The starting design is a nanobody set against an ATP-binding protein, spanning a helical face and a neighbouring loop.

Target sequence: MSEKLVIRKEATLEELDSILDAVEDFGEREDWPPAVLFKAKLAIEEMGINVAKHGRVDKAPHIEITVTSDPDALTIGIEDDGRPFDPLHDAPPPDLTSPIEDRPIGGLGIHFVREMMDEMTYRHEDGKNCLALTLNRVE

Starting nanobody: QVQLVETGGGLVQPGGSLRLSCTASGFSIEGYFLTWYRQAPGKQRELVAPIANEEGRTNYTDSVRGRFTISRDNTKNMVYLQMNSLKPEDTAVYYCNVAGLGSWGQGTQVTVSS

Computed backbone of the complex, before any changes:
């Protein structure tokens, strides 16, 4: 049976805390392995902070989190209406040998999320950044 | 050479404590997420605890929450894992890692046994 959680909020640090609480409650009800719930929350937190801190144009963007729970995997959709930003292209893998001043501005935690997820895809659609993250439940 | 080197492992009795160290060479850890993983015999490597640069945000898997503490010292270019109330199931090789490193270090063996 597939279950879904949908949350729509302003992308602020305060609202992110409530999003993380809702995801924890959902993952507990869905009986996710603790490691999977842990990874899901880390990914949502880091990507949500990035939207809140770096996505603003005139005002705080809106963010929509969709979590789909299936027996073999979960999928996390993160959509925002902020500044276009492709974490797969616009945040290239870190070059540890580069000088500190040449390192990408913004959340280097994006690279941690990319390494933690089983799949990560991005598209920009209808004025929204649309990120899809996949975690396999057997790993 | 860019590397992370793990030290501080050893043999300890149940209920004991160990402090692991992760020393970075060839780059500054400032700005990066650093993470402790572990791999028990016959099991896949699992995430234990990450630490972000921003105010040292930390998280822990449920199996270690309340017993392990991750910390960082950017000025010494080091990350630490304080392990208290150790249990036999904590026996594993412990690894420190950062995105972009491209490989795993040797790790440090922690053995908790009677």
């Amino acid at each position: 049976m597939s279950e879904k959680l949908v949350i729509r909020k302003e992308a602020t640090l305060e609202e992110l805390d409530s999003i993380l609480d809702a995801v924890e409650d959902f993952g507990e009800r869905e009986d996710w392995p603790p490691a999977v719930l842990f990874k899901a929350k880390l990914a949502i937190e880091e990507m949500g902070i990035n939207v809140a801190k770096h996505g603003r144009v005139d005002k705080a963007p809106h963010i929509e989190i969709t979590v789909t729970s299936d027996p073999d995997a979960l999928t996390i959709g993160i959509e925002d209406d902020g500044r276009p930003f492709d974490p797969l292209h616009d945040a290239p893998p870190p070059d540890l040998t580069s000088p500190i001043e040449d390192r990408p501005i913004g959340g280097l935690g994006i690279h941690f999320v990319r390494e933690m997820m089983d799949e990560m895809t991005y598209r920009h659609e209808d004025g929204k950044n649309c990120l899809a993250l996949t975690l396999n439940r057997v790993e | 050479q860019v590397q992370l080197v793990e030290t501080g492992g050893g043999l300890v009795q149940p209920g004991g404590s160990l402090r692991l160290s992760c020393t970075a060479s060839g780059f500054s850890i400032e700005g990066y997420f650093l993470t402790w993983y572990r791999q028990a015999p016959g099991k896949q490597r699992e995430l234990v605890a990450p630490i972000a640069n921003e105010e040292g945000r930390t998280n822990y898997t449920d199996s270690v929450r309340g017993r392990f503490t991750i910390s960082r010292d950017n000025t010494k270019n080091m990350v630490y894992l304080q392990m208290n109330s150790l249990k036999p199931e904590d026996t594993a090789v412990y690894y420190c890692n950062v995105a972009g490193l491209g490989s795993w270090g040797q790790g440090t063996q922690v053995t908790v046994s009677s």

Nothing here is measured in a lab: the structures are predicted, and each outcome is a computed judgment of the interface. Numbering runs sequentially along each chain, not by an antibody scheme.

In the binder's CDR1, Tyr32 lies against target Pro94, Leu96 and Leu108 and hydrogen-bonds to Arg103, while Phe33 covers target Glu46, Gly109 and Phe112. CDR2 forms salt bridges with target Glu45, Glu46 and Lys53, and CDR3 meets Leu96, His111 and Glu115. Each candidate is built on, and compared with, the best design so far, called the parent.

## Candidate 1

What does A99G do in CDR3?

Prediction: The modelled interface deteriorates. Binder Ala99 rests on target His111 and Glu115. Losing its methyl group may cost packing and loosen the loop, though no reliable pose emerges to confirm this.

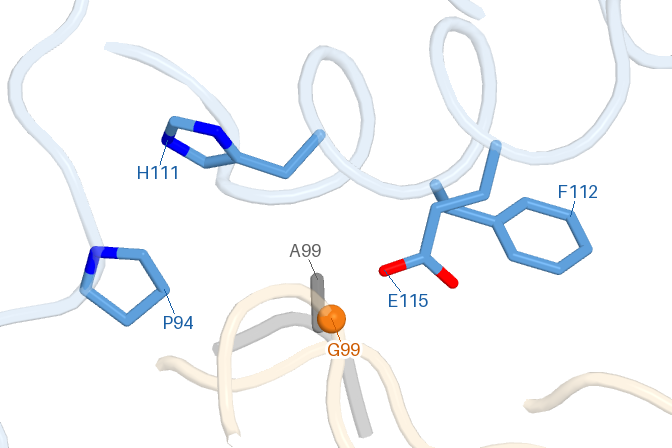
A99G near target His111 and Glu115, with the old side chain gray, the new orange and target residues blue. Here and below, any dashes link polar atoms that lie close in one sampled model; some don't hold up in repeat predictions, and the text doesn't count them.

## Candidate 2

How does Y32W+F33L+P50G fare?

Prediction: Computed binding goes down. Both CDR1 rings change, and CDR2 loses the proline touching target Leu42 and Phe112. The candidate's placement is uncertain, and no single edit can be blamed.

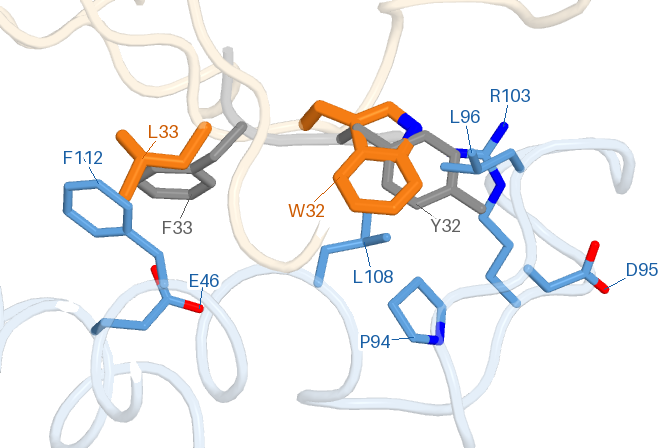
Y32W+F33L near target Leu96, Arg103 and Phe112.

## Candidate 3

What about Y32H+P50N+L101F, one edit in each CDR?

Prediction: The set is computed to be unfavorable. Histidine and asparagine bring polarity to largely nonpolar sites, and phenylalanine adds bulk where binder Leu101 meets target Leu96. Either could matter, but the new contacts are unresolved.

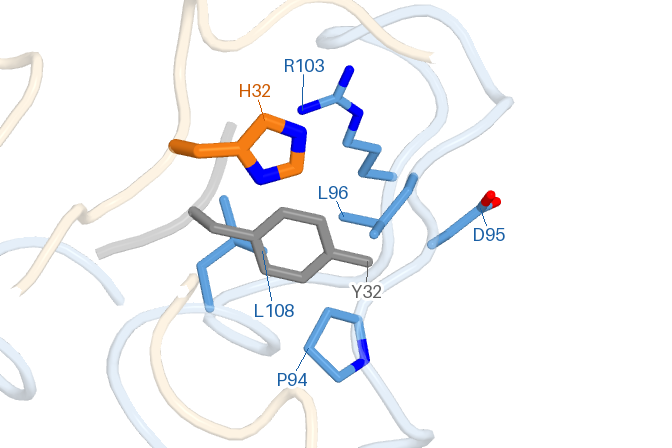
Y32H near target Pro94, Leu96 and Arg103.

## Candidate 4

What follows from P50K alone?

Prediction: It is expected to reduce affinity. A long, charged lysine probably suits the hydrophobic patch at target Leu42 and Phe112 poorly, although the modelled complex is too uncertain to show how.

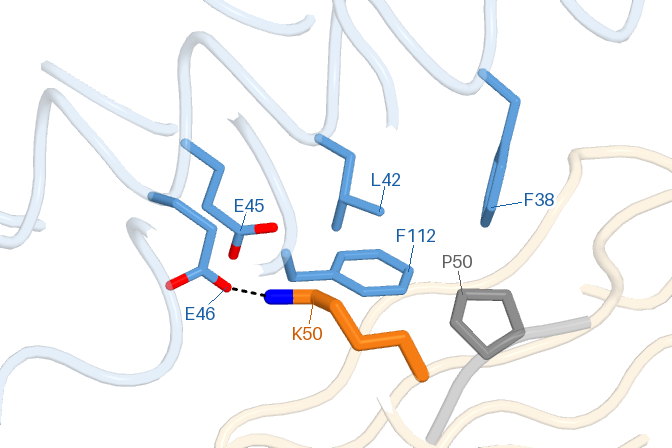
P50K near target Phe38, Leu42 and Phe112.

## Candidate 5

What happens when Y32G+A52R removes a CDR1 ring and adds a CDR2 charge?

Prediction: The modelled interface improves, and both edits carry forward. Binder Gly32 gives up the tyrosine's contacts and only grazes target Leu108, while Arg52, like the alanine, has no steady partner. Elsewhere, binder Phe33 gains target Leu108, Glu55 reaches target Ile49, and Arg57 trades its salt bridge with target Glu46 for one with Asp17. The binder may be settling differently, but the two edits' roles cannot be separated.

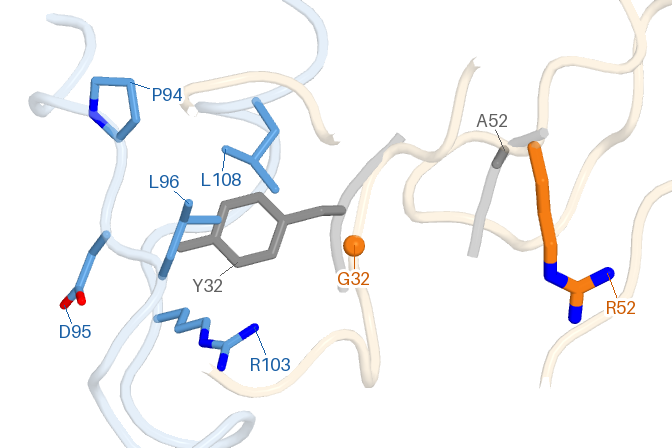
Y32G+A52R, shown with target Leu96, Arg103 and Leu108.

## Candidate 6

How does the new parent respond to E54A?

Prediction: Computed binding goes down. In this parent, CDR2's Glu54 lies against target Gly106 and Leu108 and hydrogen-bonds to the backbone of Leu108 and Gly109. Alanine keeps none of this, and binder Glu30 also loses its backbone bond to target Arg103, so the effect may spread beyond one site.

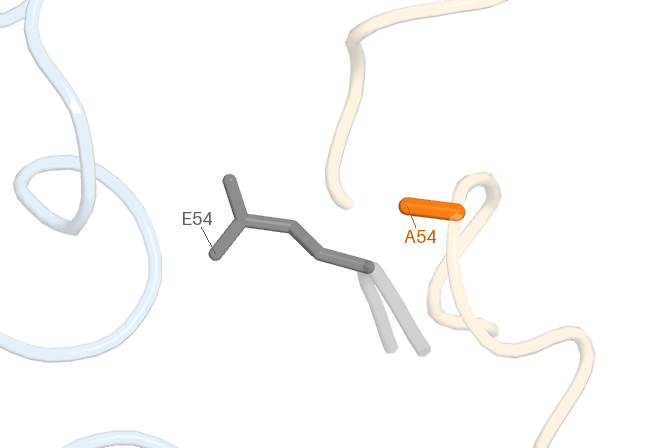
E54A, with the old binder laid onto the new pose and no target residue close enough to draw.

## Candidate 7

And if the edits are E54G+A99V?

Prediction: The pair is computed to be unfavorable. Binder Val99 sits against target Pro94 and Phe112, firmer than alanine's glancing contacts, but Gly54 loses the glutamate's hydrogen bonds. Given E54A, position 54 is the likelier cause.

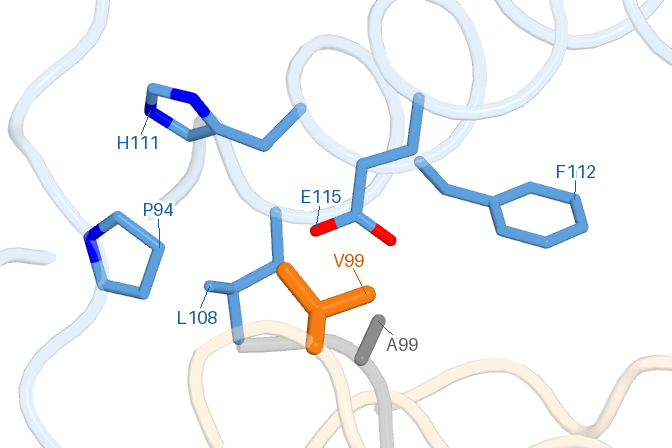
A99V near target Pro94 and Phe112.

## Candidate 8

Where does I51V+A99E+L101W lead?

Prediction: The modelled interface deteriorates sharply, leaving no dependable pose. In the parent, Ile51 touches target Phe38 and Leu101 touches target Leu96. An acid at binder position 99, near target Phe112 and Glu115, is a plausible problem, but it is not tested alone.

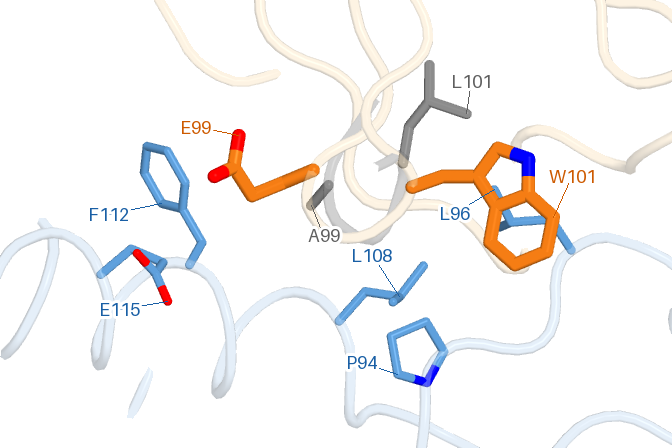
A99E+L101W near target Leu96, Phe112 and Glu115.

## Candidate 9

What comes of three larger side chains, F27Y+G31M+N59Y?

Prediction: They are expected to reduce affinity greatly. The parent's Phe27 meets target Leu96, its Gly31 skims Ile100 and Leu108, and its Asn59 hydrogen-bonds to Glu45 beside Phe38 and Leu42. Crowding is possible, but there is no trustworthy structure to check.

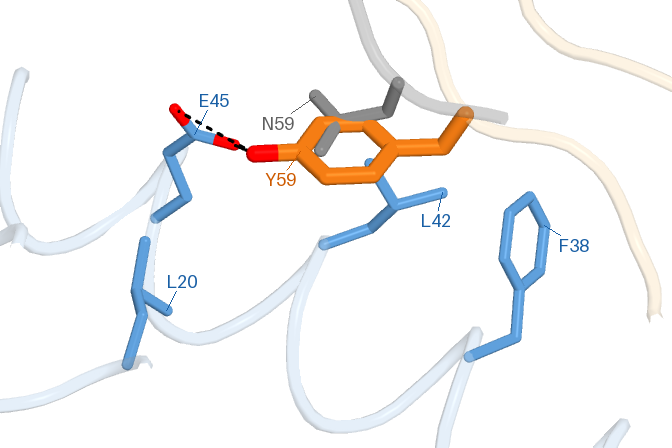
N59Y near target Phe38, Leu42 and Glu45.

## Candidate 10

What does A99V do by itself?

Prediction: Computed binding is about level, so the parent stays. Valine contacts target Pro94, His111 and Phe112, yet the added packing brings no clear gain. This points further to E54G as the liability in candidate 7.

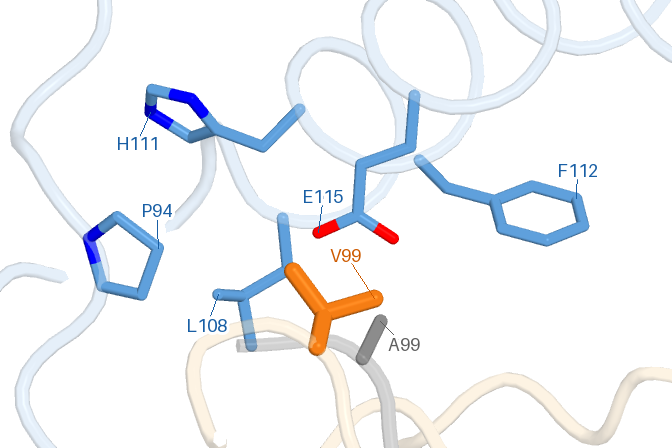
A99V near target Pro94, His111 and Phe112.

## Candidate 11

How does CDR1 take S28G+F33Y?

Prediction: The modelled interface deteriorates. Binder Tyr33 adds a hydrogen bond to target Glu46, but Gly28 loses serine's light touch on target Leu96 and Arg103, and Glu30 loses its backbone bond to that arginine. A more flexible loop may be responsible.

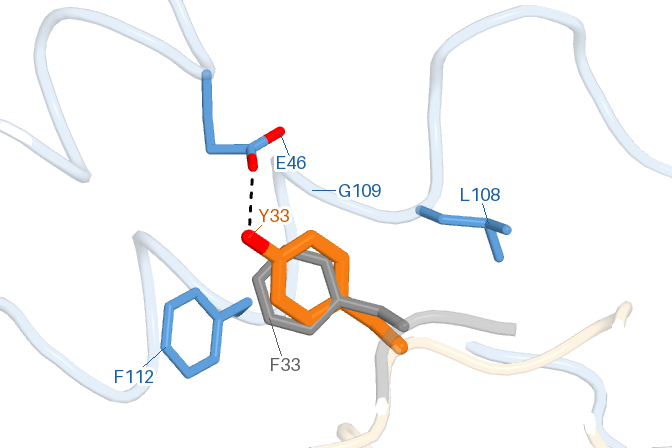
F33Y near target Glu46, Leu108 and Phe112.

## Candidate 12

What do the conservative edits S28T+E54D+A99V add up to?

Prediction: Computed binding goes up, and all three join the parent. Binder Thr28 brushes target Arg103, Val99 lies against target Pro94, Leu108 and Phe112, and Arg52 gains a salt bridge to target Glu45. Asp54 loses the glutamate's contacts, so those hydrogen bonds appear dispensable here. The gain belongs to the combination.

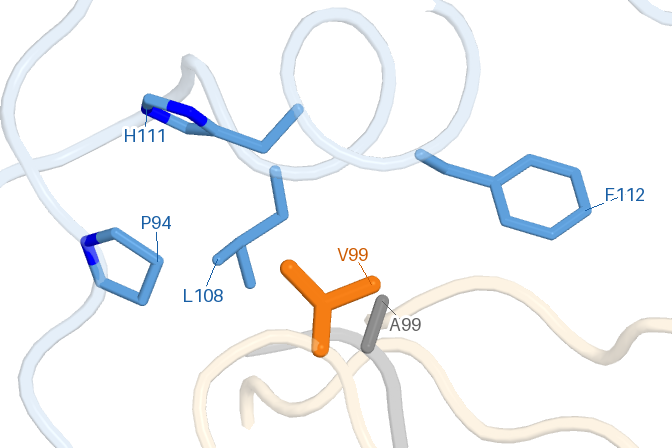
A99V near target Pro94, Leu108 and Phe112.

## Candidate 13

What is the effect of F33Y alone on this parent?

Prediction: It is expected to enhance affinity, and it carries forward. The ring stays on target Leu108, Gly109 and Phe112 while adding packing and a hydrogen bond to Glu46, the likely source of the gain. This casts suspicion on S28G in candidate 11, though the parents differ.

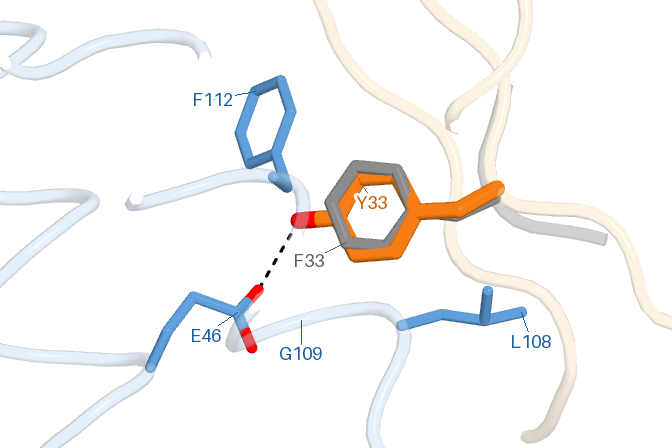
F33Y near target Glu46, Gly109 and Phe112.

## Candidate 14

What does P50V+R52A do in CDR2?

Prediction: The modelled interface holds about steady, and neither edit is kept. Valine preserves proline's contacts with target Leu42 and Phe112. Alanine drops the salt bridge that binder Arg52 now makes with target Glu46, suggesting that this bridge is either expendable or compensated.

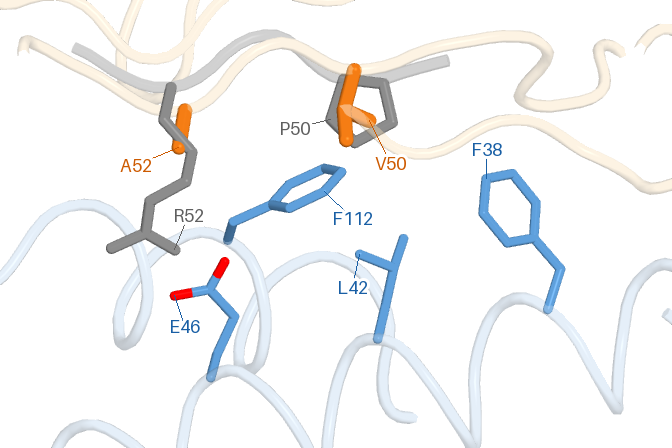
P50V+R52A near target Leu42, Glu46 and Phe112.

## Candidate 15

How does R57Y+G100K compare?

Prediction: Computed binding goes down steeply. Tyrosine cannot replace binder Arg57's salt bridge to target Glu45, and lysine adds bulk where Gly100 skirts target Pro94, Leu96 and Glu115. With the pose in doubt, either or both could be responsible.

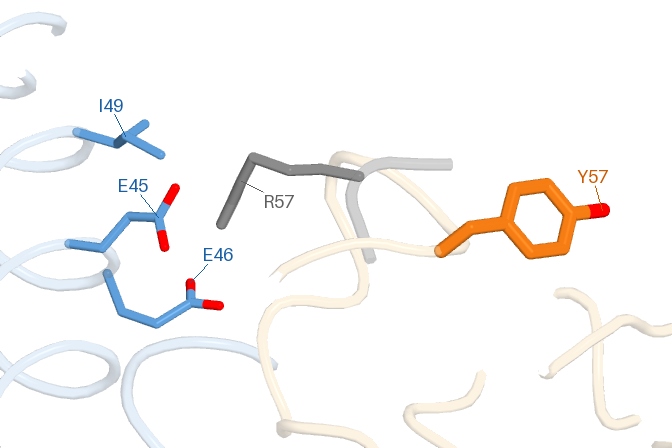
R57Y laid onto the parent's pose, near target Glu45, Glu46 and Ile49.

## Candidate 16

What happens with Y33F+N53D?

Prediction: The pair is computed to be favorable and is kept. Binder Phe33 retains the ring's packing without the hydrogen bond to target Glu46, and Asp53 touches target Leu108 more lightly than asparagine does. Framework Leu47 gains target Lys39, while binder Pro50 loses its packing. These contacts do not readily explain the gain.

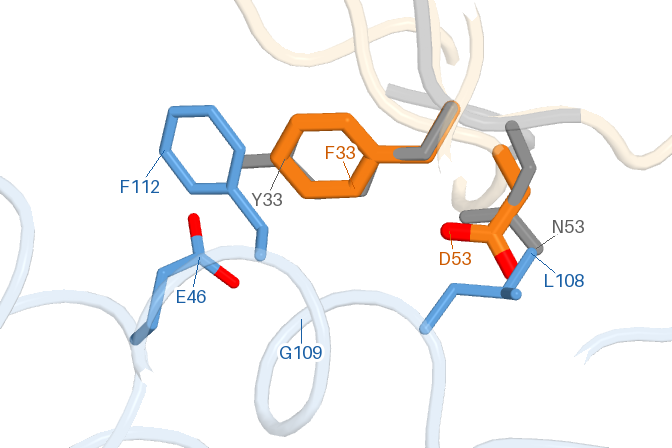
Y33F+N53D near target Glu46, Leu108 and Phe112.

## What the predictions favor

Candidate 16 is the best overall, with a confidently modelled interface far better than the starting one. It carries S28T+Y32G+A52R+N53D+E54D+A99V.

Final nanobody: QVQLVETGGGLVQPGGSLRLSCTASGFTIEGGFLTWYRQAPGKQRELVAPIRDDEGRTNYTDSVRGRFTISRDNTKNMVYLQMNSLKPEDTAVYYCNVVGLGSWGQGTQVTVSS

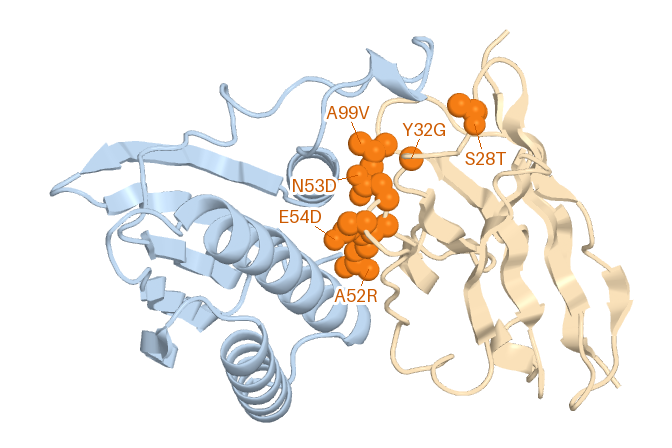
The whole final complex, with the target pale blue, the binder pale orange and side chains that differ from the start as orange spheres.

The predictions favor a hydrophobic centre: an aromatic ring at binder position 33 and a compact nonpolar residue at 99, both against target Leu108 and Phe112. Binder Leu47, Asn59 and Thr61 cover target Phe38. Binder Phe27, Val98 and Leu101 gather around target Leu96, while Thr28 and Glu30 make backbone hydrogen bonds to target Arg103. Position 32 needs no ring.

Beside this centre, the favored design has complementary charges: binder Arg52 and Arg57 face target Glu45 and Glu46, and an acid at 54 faces target Lys53.

The predictions argue against lysine at binder position 50, glycine at 99, and alanine or glycine at 54. The largest losses come from combinations that put bulk or charge into CDR3 or tyrosine at 57 or 59, although none of those edits is tested alone.